Scientist: The target is the bacterial UPF0102 protein GX554_04460, or possibly one domain of it: MDKRSKGAAGEELAVRYLKKRRYKILCRNFRTKSGEIDIIASKNNATVFIEVKLRNSASFGYPYEAVDKTKATHLQKTALAYLIQNNLSESPCKFEIVSILKDGDEYKIDIIPLDL

The starting binder is a nanobody, numbered sequentially along its chain: QVQLQESGGGLVQPGGSLRLSCAASGLTLSNYNMGWFRQAPGKEREFVAMILRFLNRTDYADSVKGRFTISRDNGKNTVYLQMDSLKPEDTAVYYCAARLGGIGGPRDISKVDSWGQGTQVTVSS

Modelled complex:
């Protein structure tokens, strides 16, 4: 499988998981010239910008609590564009990671705050 | 639940410097637009500075621009106000302010969701 096929499968898992947690999916693969955001959702009257990360079990302690500064800047610019375009200037918002750990035939999925 | 605790105030001579700190608890600082306000005796509380959650953009009241610098350290859950070239007119109680979410910062009192208790800054010879 190529990276796009693995990414698409991971995104579908994330969407299903988020829906089970009462997230409302607003947009997928939102793109601007500044970057892209995998999933944009709402929950509890907040707009949530979500990155999906697929990990192997051998990647224990991988730094999903940290995103490099270039990626963080692109995420923020892209999120700002979404908020402006959709008249959400006053909306509370958050960044989150959906972490998907493949362990044999099963997946462990967590939603983790992304501190930018 | 949400608490903002200012520190670093004190007495300083004109031309001196102070650095204020605002330690946050019960909130994740990176989710907030943060700012500083001040209130001199007999005056209304006025905007001093803000730092936005998006891209760490800053803005300042005209009276302090070029002399004051706001910054944040999300790892320490703390906002700072570096005050240089202090003048007697800067004498006031300084308040940390937090605004949850949104694009805009706490530019006026109506936009502030949480306040600190304040720290006194006195500039006199």
């Amino acid at each position: 499988m190529d990276k796009r096929s693995k990414g698409a499968a991971g995104e579908e898992l994330a969407v299903r998981y988020l829906k089970k947690r009462r997230y409302k999916i607003l947009c997928r693969n939102f793109r601007t010239k500044s970057g892209e955001i995998d999933i944009i959702a709402s929950k509890n009257n907040a707009t949530v910008f979500i990155e999906v990360k697929l990990r192997n079990s051998a990647s224990f302690g991988y730094p999903y609590e940290a995103v490099d500064k270039t990626k963080a800047t692109h995420l923020q610019k892209t999120a700002l564009a979404y908020l402006i375009q959709n008249n959400l200037s006053e909306s509370p918002c958050k960044f989150e990671i959906v972490s998907i750990l493949k362990d044999g035939d099963e997946y462990k999925i967590d939603i983790i705050p992304l501190d930018l | 639940q949400v608490q903002l605790q200012e520190s670093g105030g004190g007495l300083v001579q004109p031309g001196g410097s102070l650095r204020l700190s605002c330690a946050a608890s019960g909130l994740t600082l990176s989710n907030y637009n943060m700012g500083w306000f001040r209130q001199a005796p007999g005056k209304e509380r006025e905007f001093v500075a803000m730092i936005l959650r998006f891209l760490n953009r800053t803005d300042y009241a005209d009276s302090v621009k070029g002399r004051f610098t706001i910054s944040r350290d999300n790892g320490k859950n703390t906002v700072y106000l570096q005050m240089d070239s202090l003048k007697p007119e800067d004498t006031a109680v300084y308040y940390c302010a937090a605004r949850l979410g949104g694009i805009g910062g706490p530019r006026d009192i109506s936009k502030v969701d949480s306040w600190g208790q304040g720290t006194q800054v006195t500039v006199s010879s």

Where do they meet?

Colleague: At a target surface combining helix residues such as Gln76 and Leu80, strand residues Cys93 and Phe95, the Ser89 to Pro92 loop, and Asp115 near the chain's end. All structures and binding outcomes here come from prediction, not measurement. Each mutant is compared with the reference, the best design so far.

Scientist: What happens to affinity with Leu100→Ala in the binder's CDR3?

Colleague: Predicted affinity rises, making this the reference. Leu100 only grazes target Pro92, and alanine has no persistent contact. Perhaps the loop settles more easily without the bulk.

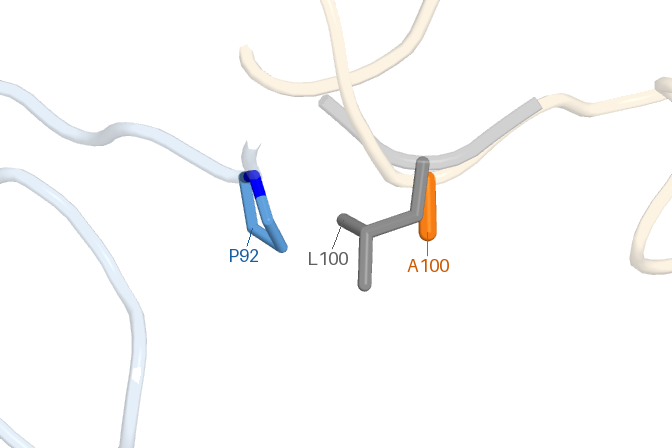
Leu100→Ala beside target Pro92, with the old side chain gray, the new one orange and target residues blue. Only one of the repeated predictions is pictured each time, with dashes for its possible hydrogen bonds; a bond that most other predictions lack is treated as absent in the text.

Scientist: Would you expect Arg99→His + Ile103→Ser, both in CDR3, to loosen the hold?

Colleague: Yes, the modelled hold loosens greatly. Histidine loses arginine's salt bridge to target Glu90. Ile103 lies against target Leu80, Leu83 and Ile84 and hydrogen-bonds backbone to backbone with Ser89. The mutant docks differently, with serine by target Val67, Leu114 and Leu116. Either the lost charge pairing or the lost hydrophobic cover could be responsible.

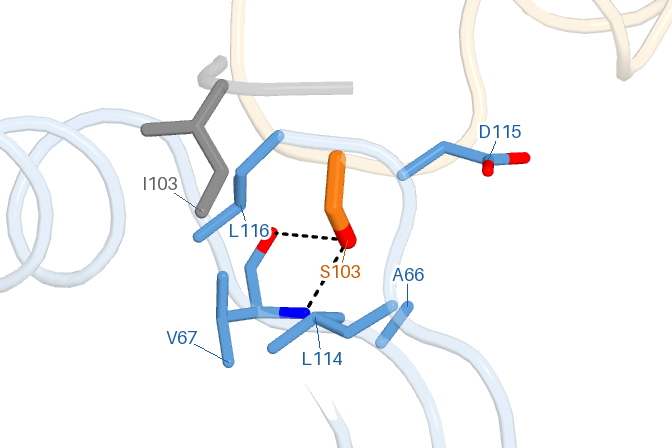
Ile103→Ser near target Val67, Leu114 and Leu116, with the old binder superimposed on the new pose.

Scientist: Does Phe54→Leu + Arg57→Lys in CDR2 impair binding?

Colleague: No, predicted binding improves, and both mutations carry forward. Leucine keeps phenylalanine's contacts with target Gln76, Leu80 and Phe95 but gives up Leu83 and Cys93. It may fit this largely hydrophobic patch more comfortably than a rigid ring. Neither residue at 57 holds a contact, though that change could still contribute.

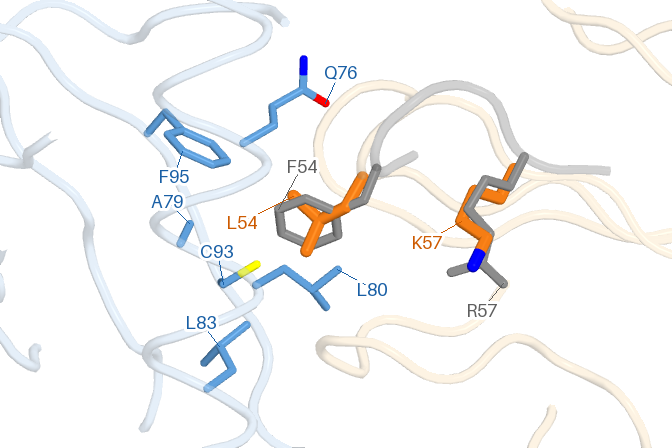
Phe54→Leu + Arg57→Lys with target Gln76, Leu80, Leu83, Cys93 and Phe95.

Scientist: Would Arg53→Gln + Asn56→Gly, also in CDR2, disrupt binding?

Colleague: No, the prediction is enhanced binding, so this becomes the reference. Glutamine retains arginine's hydrogen bond to the target Cys93 backbone while losing contact with Phe95, and binder Leu54 now reaches Cys93. That bond evidently needs no positive charge. Position 56 stays unengaged, though glycine might ease the loop's turn.

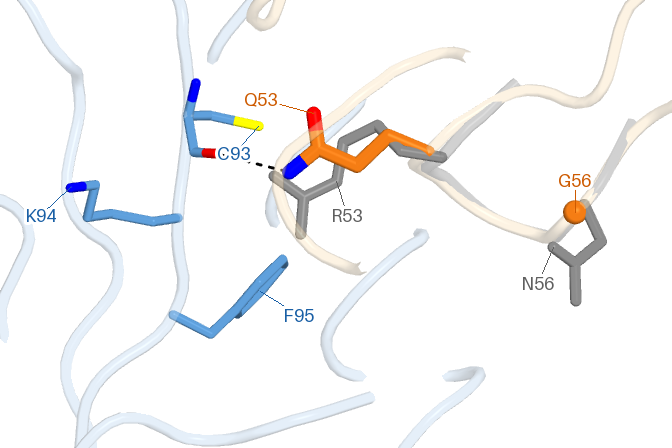
Arg53→Gln + Asn56→Gly near target Cys93, Lys94 and Phe95.

Scientist: How does affinity respond to Leu54→Phe + Arg99→Asn + Ala100→Ser + Gly102→Leu?

Colleague: Predicted affinity falls steeply. No reliable pose emerges, so the new contacts are unknown. Asparagine cannot form the salt bridge to target Glu90, and leucine adds bulk where Gly102 bonds to the backbone of target Ser91. The ring also returns at 54, and Ala100, which skims target Pro92, turns polar. The blame can't be divided.

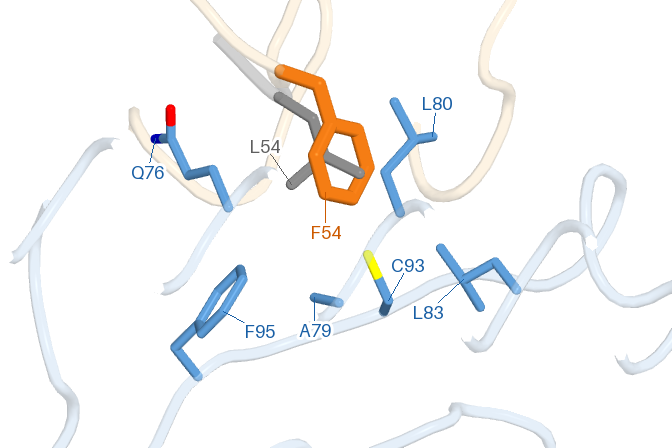
Leu54→Phe among target Gln76, Leu80, Leu83, Cys93 and Phe95.

Scientist: Should Arg99→Ser + Lys111→Asn in CDR3 loosen the hold?

Colleague: Yes, it is predicted to loosen drastically, with no trustworthy pose. In the reference, both residues form salt bridges with target Glu90. Their replacements are shorter and neutral, which suggests this carboxylate needs a positive partner.

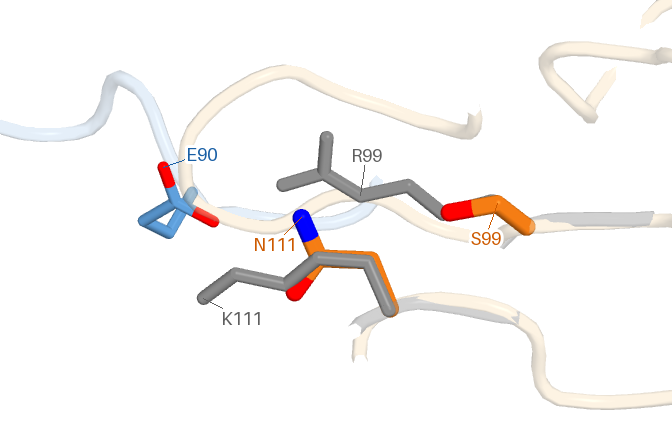
Arg99→Ser + Lys111→Asn near target Glu90, with the mutant overlaid on the reference pose.

Scientist: Is binding impaired by Leu54→Lys + Leu55→Ile + Ala100→Gly + Gly101→Ala?

Colleague: Yes, computed binding is severely impaired, and the placement is uncertain. Lysine would bring a charge to the hydrophobic patch under Leu54. Leu55 rests on target Thr73, Gln76 and Lys77, where isoleucine's earlier branching may fit poorly. The other mutations alter flexibility where CDR3 brushes the target around Pro92. The charge is a likely suspect, but isn't tested alone.

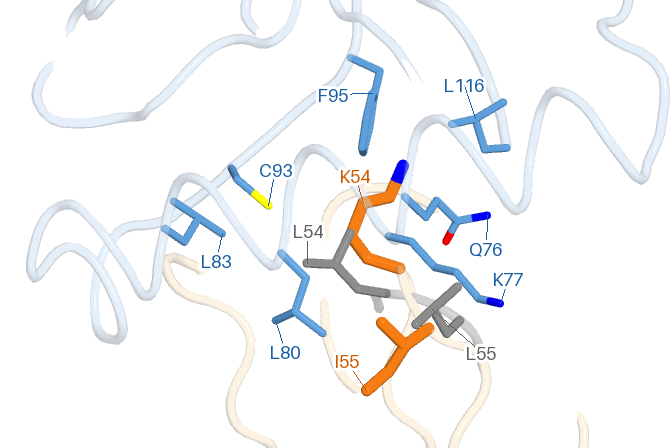
Leu54→Lys + Leu55→Ile overlaid on the reference pose, near target Gln76, Lys77, Leu80 and Phe95.

Scientist: Would Gly102→Lys alone disrupt binding?

Colleague: Yes, the predicted disruption is large. Lysine lies against target Glu90 and Pro92, but the backbone bond to Ser91 disappears, as does binder Lys111's salt bridge to Glu90. New contacts, binder Asn31 with target Lys94 and binder Gly101 with the target Cys93 backbone, don't compensate. A side chain here probably forces the loop to shift.

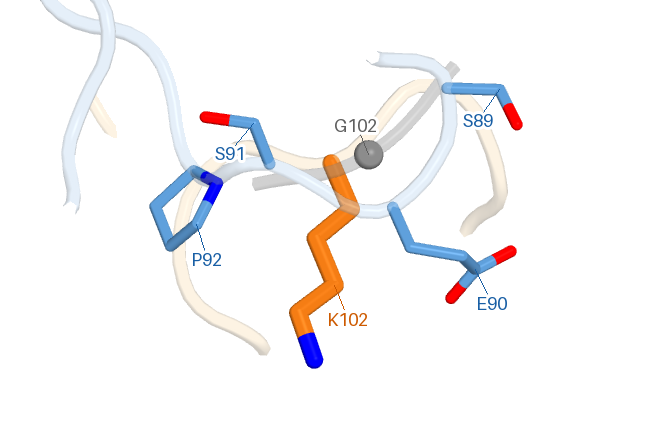
Gly102→Lys beside target Ser89, Glu90, Ser91 and Pro92.

Scientist: What does Gly101→Asp + Lys111→Thr do to affinity?

Colleague: Expected affinity drops sharply, without a dependable pose. Threonine removes a positive partner of target Glu90, while aspartate adds negative charge nearby, where Gly101 skims target Ser91, Pro92 and Cys93. Repulsion and crowding are both plausible.

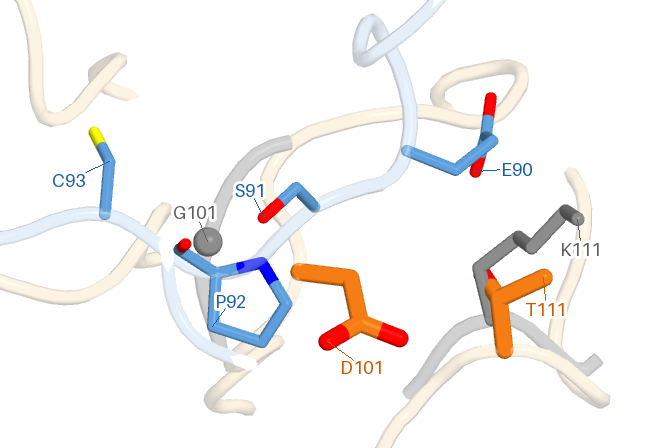
Gly101→Asp + Lys111→Thr overlaid on the reference pose, beside target Glu90 through Cys93.

Scientist: Would you expect Pro106→Ile in CDR3 to loosen the hold?

Colleague: No, the modelled hold is about the same, and the reference stays. Neither residue makes lasting contact. Hydrogen bonds from binder Ser30 to target Asp115 and from binder Gly102 to target Ser91 disappear, so both seem dispensable.

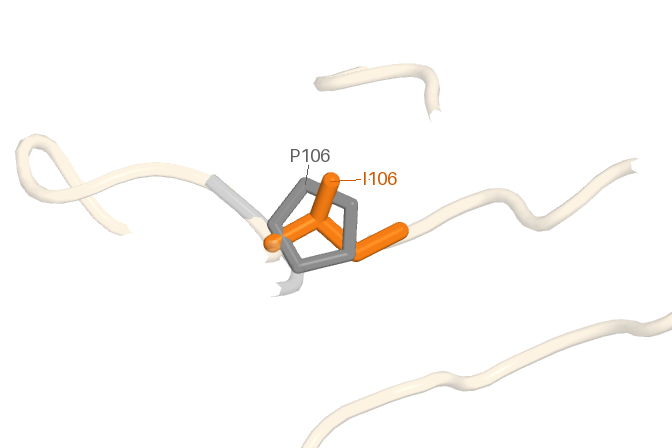
Pro106→Ile, with no target residue near enough to draw.

Scientist: Does Gln53→Gly + Ile103→Tyr impair binding?

Colleague: Yes, predicted binding suffers heavily. Glycine loses the hydrogen bond to target Cys93 and merely brushes Gln76. Tyrosine keeps isoleucine's contacts, and binder Asn31 and Gly104 gain ones with target Lys94 and Ser89, respectively. That points toward position 53, although the larger ring might fit worse while touching the same residues.

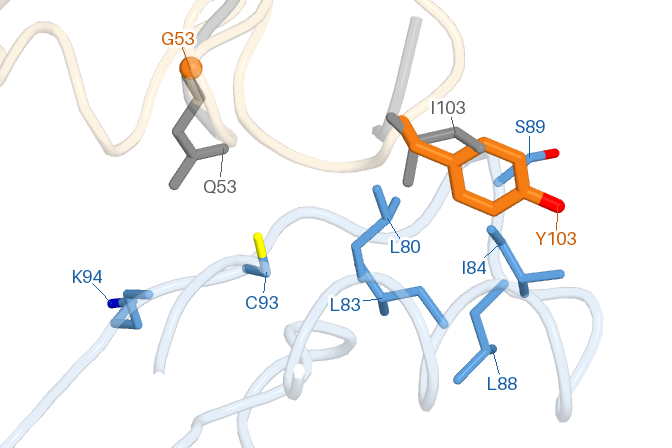
Gln53→Gly + Ile103→Tyr with target Leu80, Leu83, Ile84, Ser89 and Cys93.

Scientist: Would Leu29→Ile + Ser30→Tyr + Lys57→Arg + Pro106→Ile disrupt binding?

Colleague: No, computed binding is enhanced, and all four enter the reference. In CDR1, Tyr30 rests against target Asp115 without serine's hydrogen bond, and the binder's framework Asn74 now bonds to that aspartate. Binder Gly102 loses its bond to target Ser91, and positions 29, 57 and 106 remain unengaged. The rearrangement around Asp115 may explain the gain, but no single mutation can be credited.

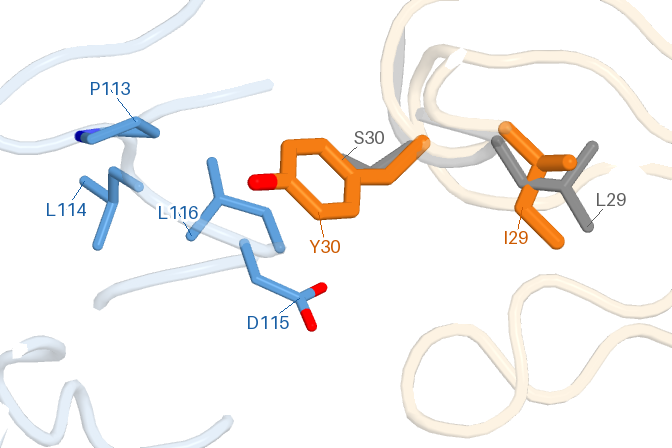
Leu29→Ile + Ser30→Tyr near target Pro113, Leu114, Asp115 and Leu116.

Scientist: What happens to affinity with Gly102→Asp?

Colleague: Predicted affinity plunges, and no convincing pose is found. Gly102 now only grazes target Ser89, Glu90 and Ser91. Aspartate could repel Glu90, but lysine also fares badly here, so limited room or a need for glycine's flexibility explains more.

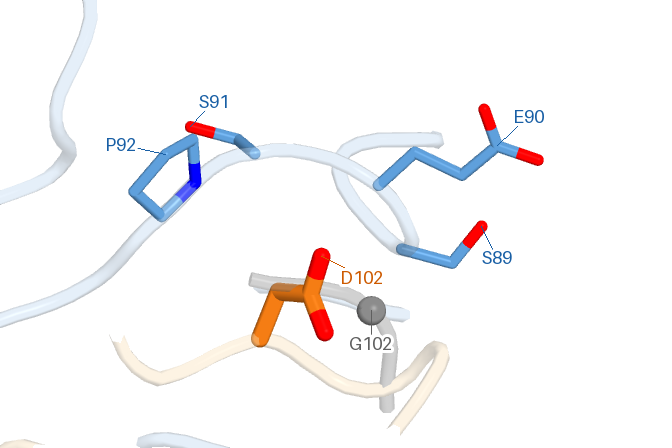
Gly102→Asp beside target Ser89, Glu90, Ser91 and Pro92.

Scientist: Does Gly102→Lys loosen the hold of this newer reference?

Colleague: Yes, the predicted hold is far looser. Lysine again meets target Glu90 and Pro92, and binder Gly101 bonds to the target Cys93 backbone, but binder Ile103 loses target Ile84. This reference already lacks the Ser91 bond, so loop displacement is the likelier cause.

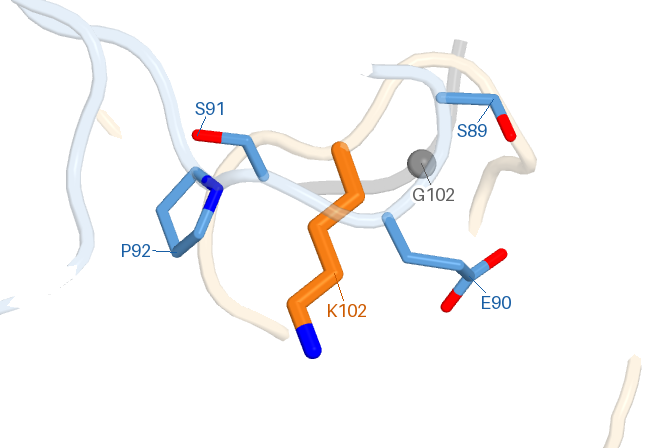
Gly102→Lys next to the target loop from Ser89 to Pro92.

Scientist: Does Leu54→Val + Leu55→Ala impair binding?

Colleague: Yes, modelled binding is much weaker. Valine keeps only target Leu80, losing Gln76, Cys93 and Phe95. Alanine scarcely reaches target Gln76, giving up its backbone hydrogen bond there and the contacts with Thr73 and Lys77. Binder Gln53 and Gly102 gain bonds to target Gln76 and Ser91, respectively, but these apparently can't replace the leucines' reach.

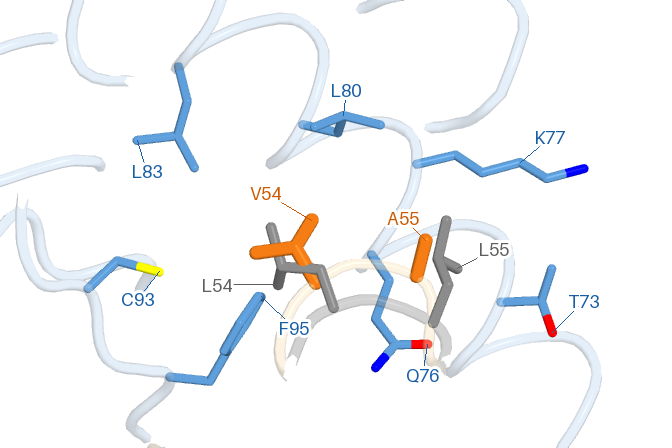
Leu54→Val + Leu55→Ala with target Thr73, Gln76, Lys77, Leu80, Cys93 and Phe95.

Scientist: Which design comes out best overall?

Colleague: The one carrying Leu29→Ile + Ser30→Tyr + Arg53→Gln + Phe54→Leu + Asn56→Gly + Leu100→Ala + Pro106→Ile. It has a confidently modelled interface and is predicted to bind far better than the start: QVQLQESGGGLVQPGGSLRLSCAASGLTIYNYNMGWFRQAPGKEREFVAMILQLLGRTDYADSVKGRFTISRDNGKNTVYLQMDSLKPEDTAVYYCAARAGGIGGIRDISKVDSWGQGTQVTVSS

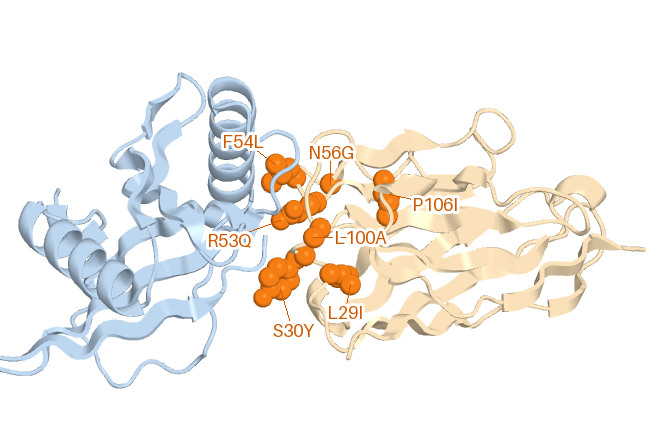
The final complex, with the target pale blue, the binder pale orange and side chains that differ from the start as orange spheres.

Scientist: So what does this target want from a binder?

Colleague: The predictions favor medium-sized hydrophobic side chains: binder Leu54 over target Leu80, Cys93 and Phe95, Leu55 along the target helix at Thr73, Gln76 and Lys77, and Ile103 over target Leu80, Leu83 and Ile84. They favor a hydrogen-bond donor such as binder Gln53 for the target Cys93 backbone, and positive binder Arg99 and Lys111 for target Glu90. Binder Tyr30 and Asn74 appear to suit target Asp115. Much of this rests on combined mutations.

The clearest single-position preferences are in the binder's CDR3: alanine over leucine at 100, and glycine at 102, while 106 accepts proline or isoleucine. The predictions argue against adding a side chain at 102, removing Glu90's positive partners or putting negative charge near it, and trimming the binder's leucines at 54 and 55 or charging their patch.